# Reshaping a nanobody against a DinB-like protein

Target, a DinB-like domain-containing protein from Bacilli: MNKKEMLLEECETSLAALLNRINSIPTRKRSLSIEADQRDKNFRDVLMHVCEWQAMLERWYREGMDGDLPAMPAPGYKWRDLALLNQQIWTNYQDVTLHHALKKLKLSHARVIRLIECHTNEELTTKKHFKWTKSSDLYTYFAANTFQHYRWALKACDIIALKIEKNIRMEKVK

Starting nanobody (VHH): QVQLQESGGGLVQAGGSLRLSCAASGNIKDFPEIGWYRQAPGKEREFVAAIYFNGDTSYADSVKGRFTISRDNAKNTVYLQMNSLKPEDTAVYYCASGGGLYWGQGTQVTVSS

Folding the sequences together gives this model.
């Protein structure tokens, strides 16, 4: 398999793994927030974080392919401001339900897959091919915001799920 | 489980150089950033430098021009080259990844005057 084919397969398998972990928690417990010293307290927080980064990727792509140099990671933010940006994203989505977050992620995933499919393996993997990706390649931007981010999300959701599972076990003992 | 292991700390004279390494047991490409933080005795942990998925870097103002972060994806390792070291750089240096999900144990850097 070439890198494009591997990218598409990794996106499919990593998204499925993430969704399966969330679905392994009973529906009545899926929206629980955990007590933890971390930004993301529940599955919705993790999913909306991934969705927003994919929205930023789509903006970079759109502006970059139109011939502009997109503001990265976002207008008004430098890469050193990443923690502040991520906290703002978290704040922005507190009213979104888990159900809606799942729908948004699936739709966002489908849009990014269509963008990947529009490029040849050579276009994706040739460094410096597009001005907006600078010294990198398009593959790196897609991979970082799909399967690599889904793997991060799976680990974040596993922490949340383990605490929910402990809560369920303690309820059963009662 | 990602484990991060720092190495390369030690004692050095002011004006000297050290290179820290952060080796990961998992795939560092699964994280949008990996970076270095430091904590001096009696002070809060502070940001030092980070490298992002696209190769972009950022630095704290206090180290800019003296420290250089780099990454070797094949070795799952991030480096911090520290030049022109000052006594105020004395701290335990931590590697961190995954938006703070994973932290190393730290490596001591001591800069004598």
């Amino acid at each position: 398999m070439n890198k494009k084919e591997m990218l598409l397969e990794e996106c499919e398998t990593s998204l499925a793994a993430l969704l399966n972990r969330i679905n392994s928690i009973p529906t009545r417990k899926r929206s629980l927030s955990i007590e933890a010293d971390q930004r993301d307290k529940n599955f919705r927080d993790v999913l909306m974080h991934v969705c927003e980064w994919q929205a930023m990727l789509e903006r970079w792509y759109r502006e970059g392919m139109d011939g502009d140099l997109p503001a990265m990671p976002a207008p008004g933010y430098k890469w050193r401001d990443l923690a502040l940006l991520n906290q703002q994203i978290w704040t922005n989505y507190q009213d979104v339900t888990l159900h809606h977050a799942l729908k948004k992620l699936k739709l966002s995933h489908a849009r990014v897959i269509r963008l990947i499919e529009c490029h040849t393996n050579e276009e994706l993997t040739t460094k410096k091919h597009f001005k907006w990706t600078k010294s990198s390649d398009l593959y790196t931007y897609f991979a970082a915001n799909t399967f690599q981010h889904y793997r991060w999300a799976l680990k974040a959701c596993d922490i949340i799920a383990l605490k929910i599972e402990k809560n369920i076990r303690m309820e059963k003992v009662k | 489980q990602v484990q991060l292991q720092e190495s390369g700390g030690g004692l050095v004279q002011a004006g000297g150089s050290l290179r820290l390494s952060c080796a990961a047991s998992g795939n560092i490409k699964d994280f949008p950033e990996i970076g270095w933080y430091r904590q001096a005795p009696g002070k809060e942990r502070e940001f030092v430098a980070a490298i992002y998925f696209n190769g972009d870097t950022s630095y704290a103002d206090s180290v800019k021009g003296r420290f250089t972060i780099s990454r070797d994806n094949a070795k799952n390792t991030v480096y911090l080259q520290m030049n022109s070291l000052k006594p105020e750089d004395t701290a335990v240096y931590y590697c961190a990844s995954g938006g703070g999900l994973y932290w190393g144990q730290g490596t001591q850097v001591t800069v004598s005057s």

The site combined helical target residues, including Trp60, Leu82, Tyr141, Arg151, Trp152 and Lys155, with the loop residues Trp79 and Arg80. At the start, the binder's CDR2 covered target Trp60, Trp79 and Tyr141, CDR1 reached Leu82, Arg151 and Trp152, and CDR3 met Trp152 and Ala156. Numbering runs sequentially along each chain and follows no antibody scheme.

All structures and binding effects described here were computed, not measured. Each candidate carried substitutions in the nanobody and was compared with the parent, the best design up to that point.

## 1. p.Lys29Ala

The CDR1 substitution p.Lys29Ala gave no appreciable change in predicted binding. Lysine and alanine both only grazed target Gln148, suggesting that the long, charged side chain contributed little. The starting design remained the parent.

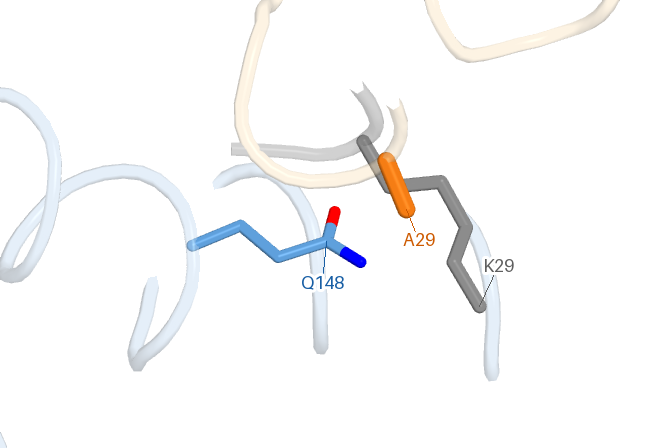
The p.Lys29Ala substitution beside target Gln148, with the old side chain gray, the new one orange and target residues blue. Each close-up shows one of several predicted models, with close polar atoms joined by dashes; the text counts only contacts that most of the models share.

## 2. p.Gly99Asp

In CDR3, p.Gly99Asp was predicted to benefit binding. Glycine had made no lasting contact, whereas aspartate formed a salt bridge with target Arg39, hydrogen-bonded to Asn86 and lay against Trp152. Placing a carboxylate near a positive charge and an amide donor apparently outweighed two losses elsewhere: binder Asp30's packing against target Arg151, and binder Tyr59's backbone hydrogen bond to target Arg80. This candidate became the parent.

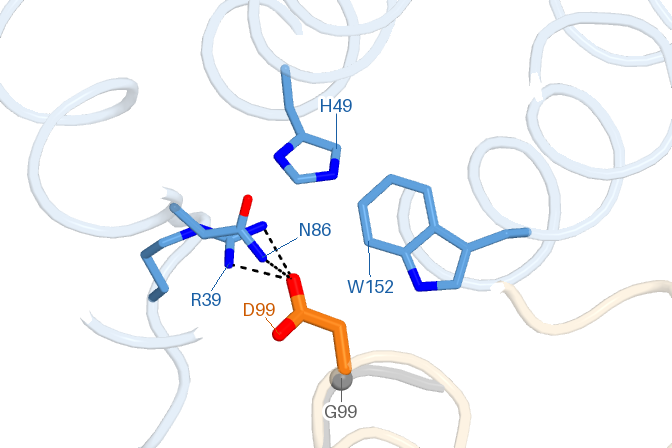
The p.Gly99Asp substitution with target Arg39, His49, Asn86 and Trp152.

## 3. p.Glu33Tyr, p.Tyr52Ile and p.Phe53Trp

With p.Glu33Tyr in CDR1 and p.Tyr52Ile and p.Phe53Trp in CDR2, predicted affinity came out behind the parent's. Tyr33 engaged target Leu82 more fully, and framework Phe47 gained contact with target Arg80. However, Ile52 kept only packing against target Trp79, giving up the tyrosine's hydrogen bond to that residue's backbone and its contact with Leu82. Trp53 traded target Trp79 for Thr140.

A weaker hold on target Trp79 was a plausible cause, although no single substitution could be blamed. None was kept.

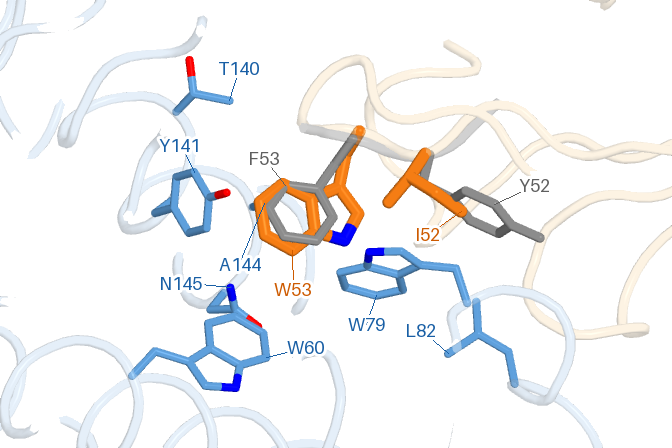
The p.Phe53Trp and p.Tyr52Ile substitutions with target Trp60, Trp79, Leu82, Thr140, Tyr141, Ala144 and Asn145.

## 4. p.Lys29Ala and p.Pro32Phe

Together, p.Lys29Ala and p.Pro32Phe in CDR1 improved predicted binding. Proline had no steady partner, but phenylalanine nestled among target Trp53, Trp79, Leu82 and Ala144, a nonpolar setting suited to an aromatic ring. Ala29 only brushed target Gln148, to which Lys29 had made a backbone hydrogen bond in this parent. Elsewhere, binder Phe53 gained target Thr140 and binder Tyr102 lost its packing against target Lys155.

Because p.Lys29Ala alone had been neutral in the starting design, Phe32 was the likelier source of the gain. Both were carried forward.

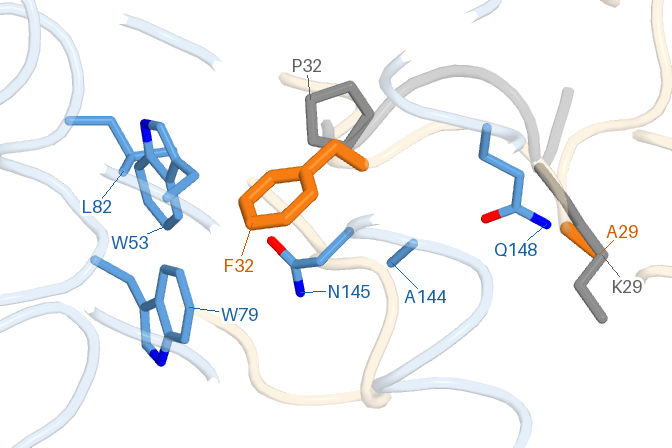
The p.Pro32Phe and p.Lys29Ala substitutions with target Trp53, Trp79, Leu82, Ala144, Asn145 and Gln148.

## 5. p.Phe32Ser, p.Phe53Trp and p.Ser58Ile

Combining p.Phe32Ser in CDR1 with p.Phe53Trp and p.Ser58Ile in CDR2 brought a large loss in predicted binding. The complex could not be modelled reliably, so the new contacts were unknown. In the parent, both phenylalanines had touched target Trp79 and Ala144, while Ser58 rested against target Arg80. Removing one ring and enlarging the other may have spoiled their shared fit, though the isoleucine could also have contributed. The parent stood.

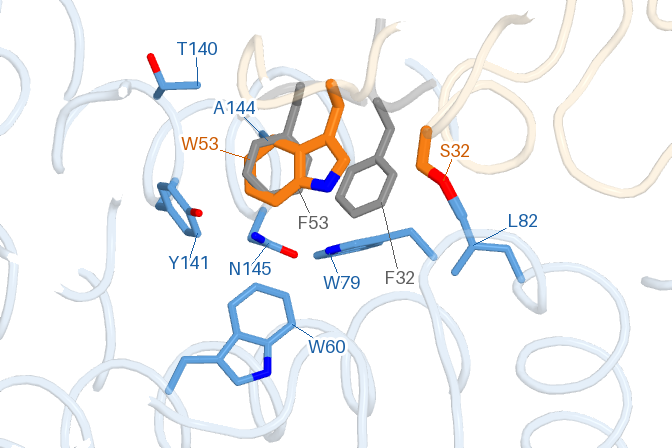
The p.Phe53Trp and p.Phe32Ser substitutions with target Trp60, Trp79, Leu82, Thr140, Tyr141, Ala144 and Asn145.

## 6. p.Phe53Asn and p.Tyr102Asp

Pairing p.Phe53Asn in CDR2 with p.Tyr102Asp in CDR3 gave a much worse predicted binder, again without a trustworthy bound structure. Phe53 had lain among target Trp60, Trp79, Thr140, Tyr141 and Ala144, a largely nonpolar surface that a small amide would cover poorly. Tyr102 had only skimmed target Lys155, but its share of the loss could not be separated. Both substitutions were dropped.

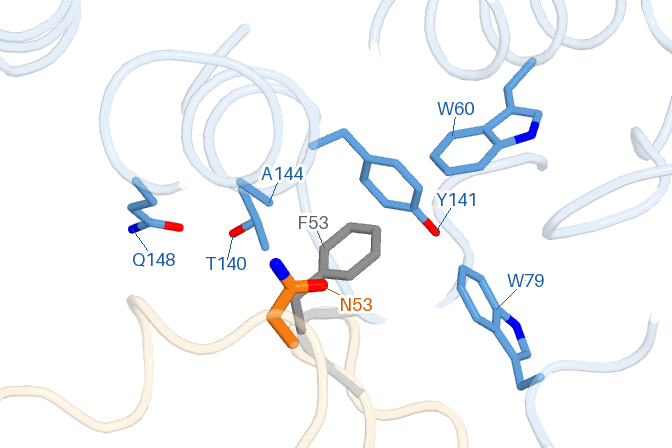
The p.Phe53Asn variant laid onto the parent's pose, with target Trp60, Trp79, Thr140, Tyr141, Ala144 and Gln148.

## 7. p.Gly100Phe

The CDR3 substitution p.Gly100Phe was about neutral for predicted binding. The ring reached target Ala83, where glycine had made no steady contact, and binder Tyr102 regained its packing against target Lys155. An alanine offers little surface to bury, which may explain why the added contact did not pay. The parent was unchanged.

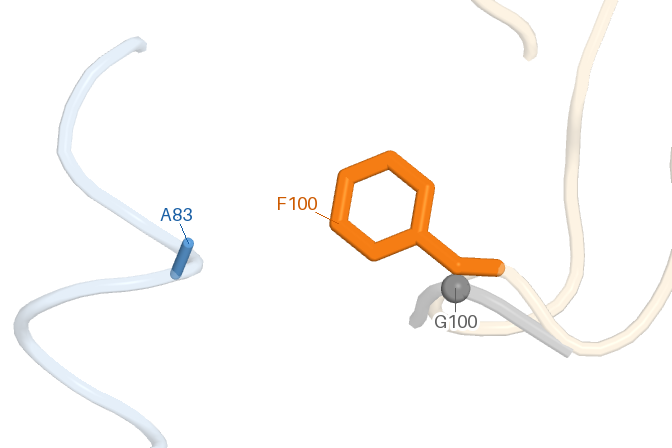
The p.Gly100Phe substitution beside target Ala83.

## 8. p.Ile34Thr, p.Asp56Glu and p.Gly100Phe

With p.Ile34Thr in CDR1, p.Asp56Glu in CDR2 and p.Gly100Phe in CDR3, computed affinity came out ahead. Glu56 preserved the aspartate's hydrogen bond and packing with target Trp79, and its longer side chain added a salt bridge to target Lys134. Phe100 again met target Ala83, while neither residue at position 34 held a contact. In the framework, Val2 gained packing against target Lys155 and Asp61 lost its salt bridge to target Arg80.

Phe100 alone had been neutral, so the gain presumably required at least one of the other changes. All three entered the new parent.

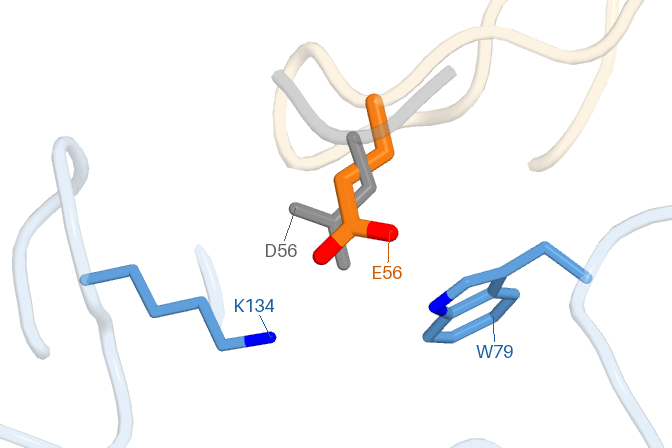
The p.Asp56Glu substitution with target Trp79 and Lys134.

## 9. p.Glu56Ala

In CDR2, p.Glu56Ala probably made little difference to binding, according to the prediction. Alanine lost the salt bridge to target Lys134 and the hydrogen bond to Trp79, which it now scarcely touched. These interactions therefore seemed dispensable, perhaps because water competes well for charged groups, and the salt bridge became a doubtful explanation for the preceding gain. The parent kept Glu56.

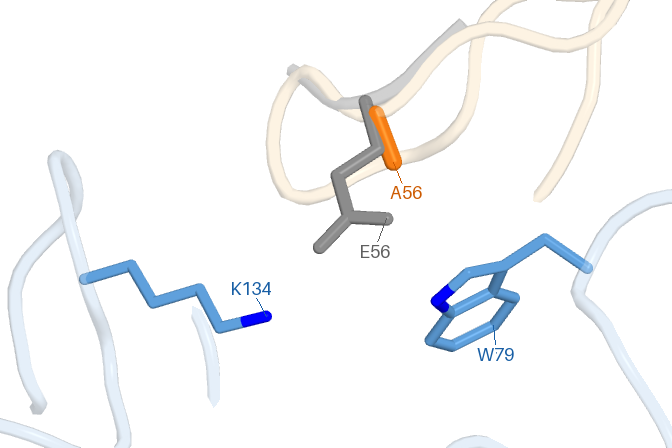
The p.Glu56Ala substitution with target Trp79 and Lys134.

## 10. p.Ile28Leu

For p.Ile28Leu in CDR1, the predicted consequence was a gain in binding. Neither side chain held a contact with the target, so the effect appeared indirect. Binder Gln1 gained a hydrogen bond to the backbone of target Lys155 and packing against Ile159, while binder Phe31 also reached target Lys155. Moving the side chain's branch point may have let CDR1 and the nearby amino terminus settle differently. This candidate became the parent.

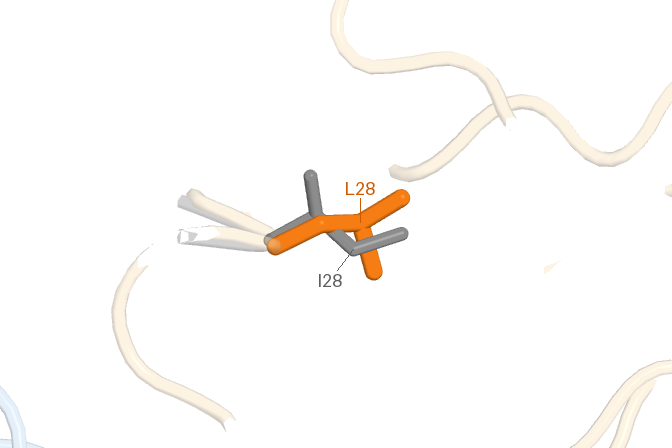
The p.Ile28Leu substitution, with no target residue close enough to be drawn.

## 11. p.Glu56Tyr

The CDR2 substitution p.Glu56Tyr left predicted binding about the same. Tyrosine exchanged the salt bridge to target Lys134 for packing against Trp79, and binder Phe32 picked up target Asn145. With acidic, small and aromatic residues performing alike, position 56 appeared tolerant. The parent was retained.

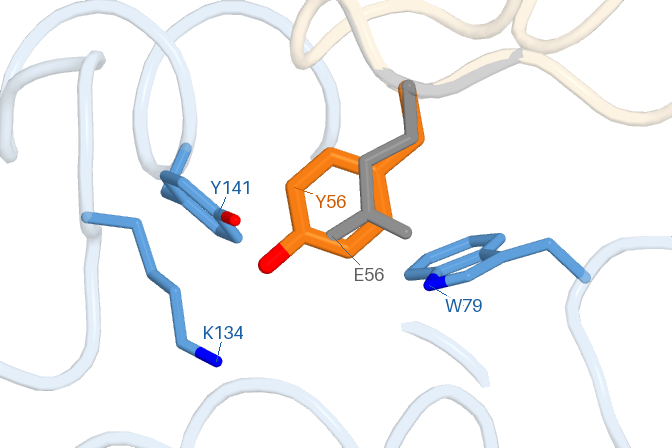
The p.Glu56Tyr substitution with target Trp79, Lys134 and Tyr141.

## 12. p.Tyr102Arg

In CDR3, p.Tyr102Arg was detrimental to predicted binding. Tyrosine had made only glancing contact with target Lys155, and arginine held none. Binder Glu56 gained packing against target Trp79, but binder Gln1 lost target Lys155 and Ile159, and binder Asp30 lost target Gln148. The tyrosine may have mattered chiefly by supporting neighboring parts of the binder. The substitution was discarded.

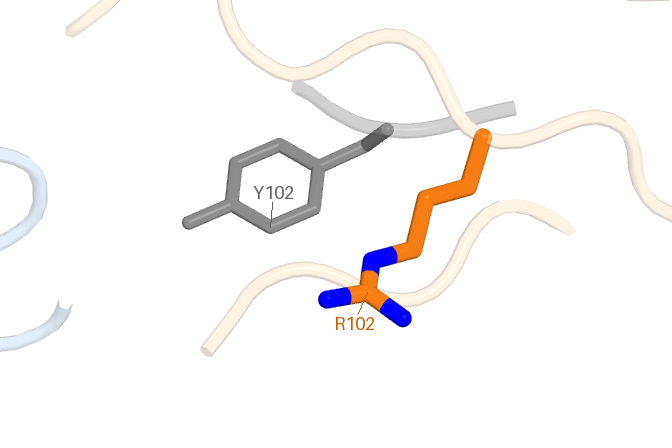
The p.Tyr102Arg substitution, with the parent laid onto the new pose and no target residue close enough to be drawn.

## 13. p.Phe32Tyr, p.Phe100Tyr and p.Tyr102Ser

With p.Phe32Tyr in CDR1 and p.Phe100Tyr and p.Tyr102Ser in CDR3, predicted affinity fell behind the parent's. Tyr32 kept the ring's contacts with target Trp53, Ala144 and His149 and added hydrogen bonds to Asn145 and His149. Tyr100 shifted from target Ala83 to Gln38, and Ser102 lost the faint contact with target Lys155. Binder Gln1 and Val2 both lost their hold on the target.

The amino-terminal losses echoed p.Tyr102Arg, although the cause was not isolated. The new hydrogen bonds did not rescue the combination, and the parent stayed.

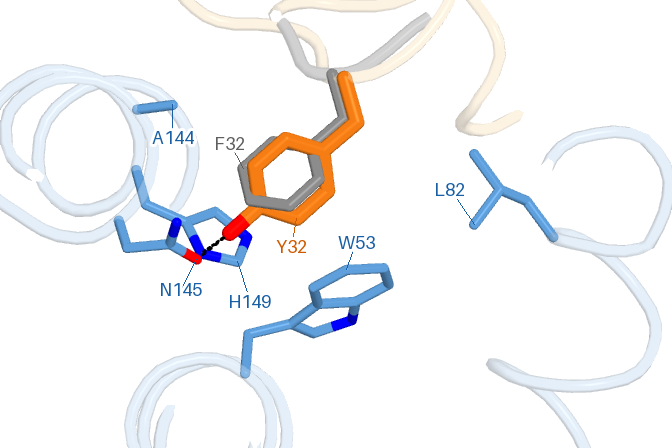
The p.Phe32Tyr substitution with target Trp53, Leu82, Ala144, Asn145 and His149.

## 14. p.Tyr52Trp and p.Phe100Met

Together, p.Tyr52Trp in CDR2 and p.Phe100Met in CDR3 were expected to impair binding. Tryptophan lay against target Trp79, Arg80 and Leu82 but lacked the tyrosine's hydrogen bonds to the backbone of Trp79 and Arg80. Methionine hardly reached target Ala83. Binder Asp30 also lost target Gln148, and binder Phe31 lost target Lys155.

As with Ile52, packing may have been a poor replacement for a well-placed hydroxyl, though neither change was tested alone. Both substitutions were set aside.

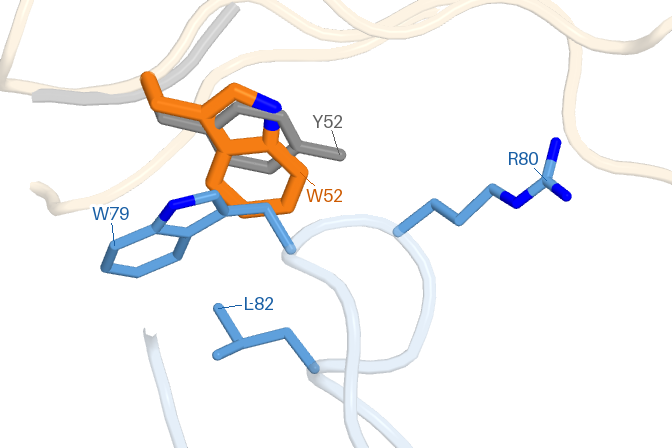
The p.Tyr52Trp substitution with target Trp79, Arg80 and Leu82.

## 15. p.Asp30Glu, p.Phe53Ile and p.Leu101Ile

Combining p.Asp30Glu in CDR1, p.Phe53Ile in CDR2 and p.Leu101Ile in CDR3 produced a loss in predicted binding. The pose shifted, and Glu30 gave up the salt bridges to target Arg151 and Lys155, instead touching Ala143 and hydrogen-bonding to Gln148. Ile53 lost target Trp60 and Ala144 while gaining Thr140, and Ile101 exchanged target Gln38 and Ile159 for Lys155. Binder Phe31 and Phe32 found extra contacts, but Gln1 and Val2 lost theirs.

Even these conservative changes in length and shape apparently disturbed the fit when made together. None was kept.

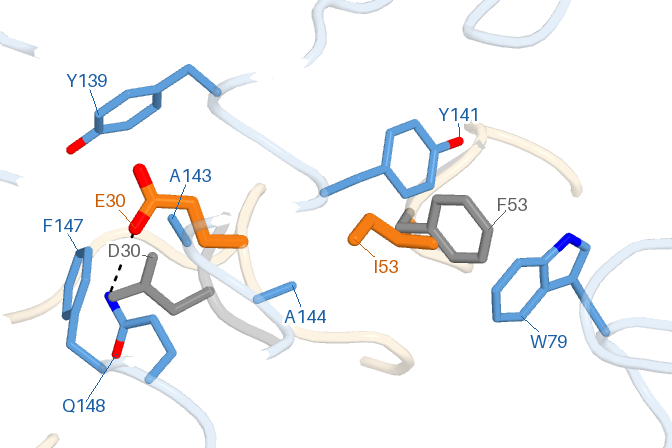
The p.Asp30Glu and p.Phe53Ile substitutions, with the parent laid onto the new pose, near target Trp79, Tyr139, Tyr141, Ala143, Ala144, Phe147 and Gln148.

## The final design and the target's preferences

Candidate 10 was the best overall, with a confidently modelled interface and far better predicted binding than the start. It carried p.Ile28Leu, p.Lys29Ala, p.Pro32Phe, p.Ile34Thr, p.Asp56Glu, p.Gly99Asp and p.Gly100Phe.

Final sequence: QVQLQESGGGLVQAGGSLRLSCAASGNLADFFETGWYRQAPGKEREFVAAIYFNGETSYADSVKGRFTISRDNAKNTVYLQMNSLKPEDTAVYYCASGDFLYWGQGTQVTVSS

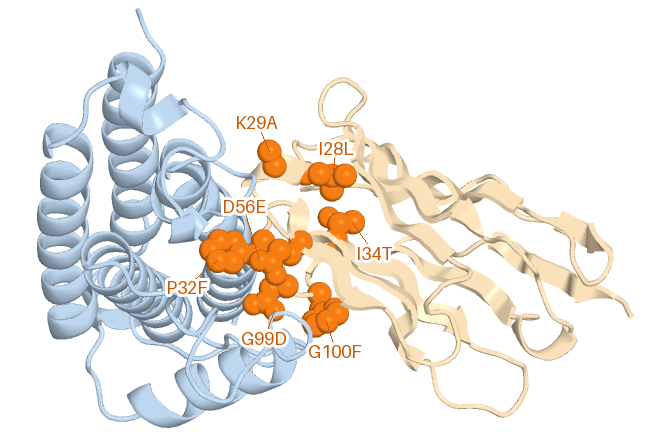
The whole final complex, with the target pale blue, the binder pale orange and side chains that differ from the start shown as orange spheres.

The predictions favored an aromatic core in the binder: Phe32 against target Trp53, Ala144 and His149; Phe53 against target Trp60, Trp79, Tyr141 and Ala144; and Tyr52 hydrogen-bonding to the backbone of target Trp79 and Arg80. Around it, they favored short acidic side chains facing positive charges, most clearly binder Asp99 at target Arg39 and, less certainly, binder Asp30 at target Arg151 and Lys155.

The best model also placed binder Phe31 and Leu101 against target Trp152, while binder Leu28 and Tyr102 seemed to help indirectly by supporting contacts near target Lys155 and Ile159. Binder positions 29, 56 and 100 looked more permissive.

The predictions argued against replacing Tyr102 or disturbing the aromatic core, especially with small polar residues at 32 or 53, although the core was only ever replaced alongside other changes. They favored filling the nonpolar patch while preserving existing anchors over simply adding contacts.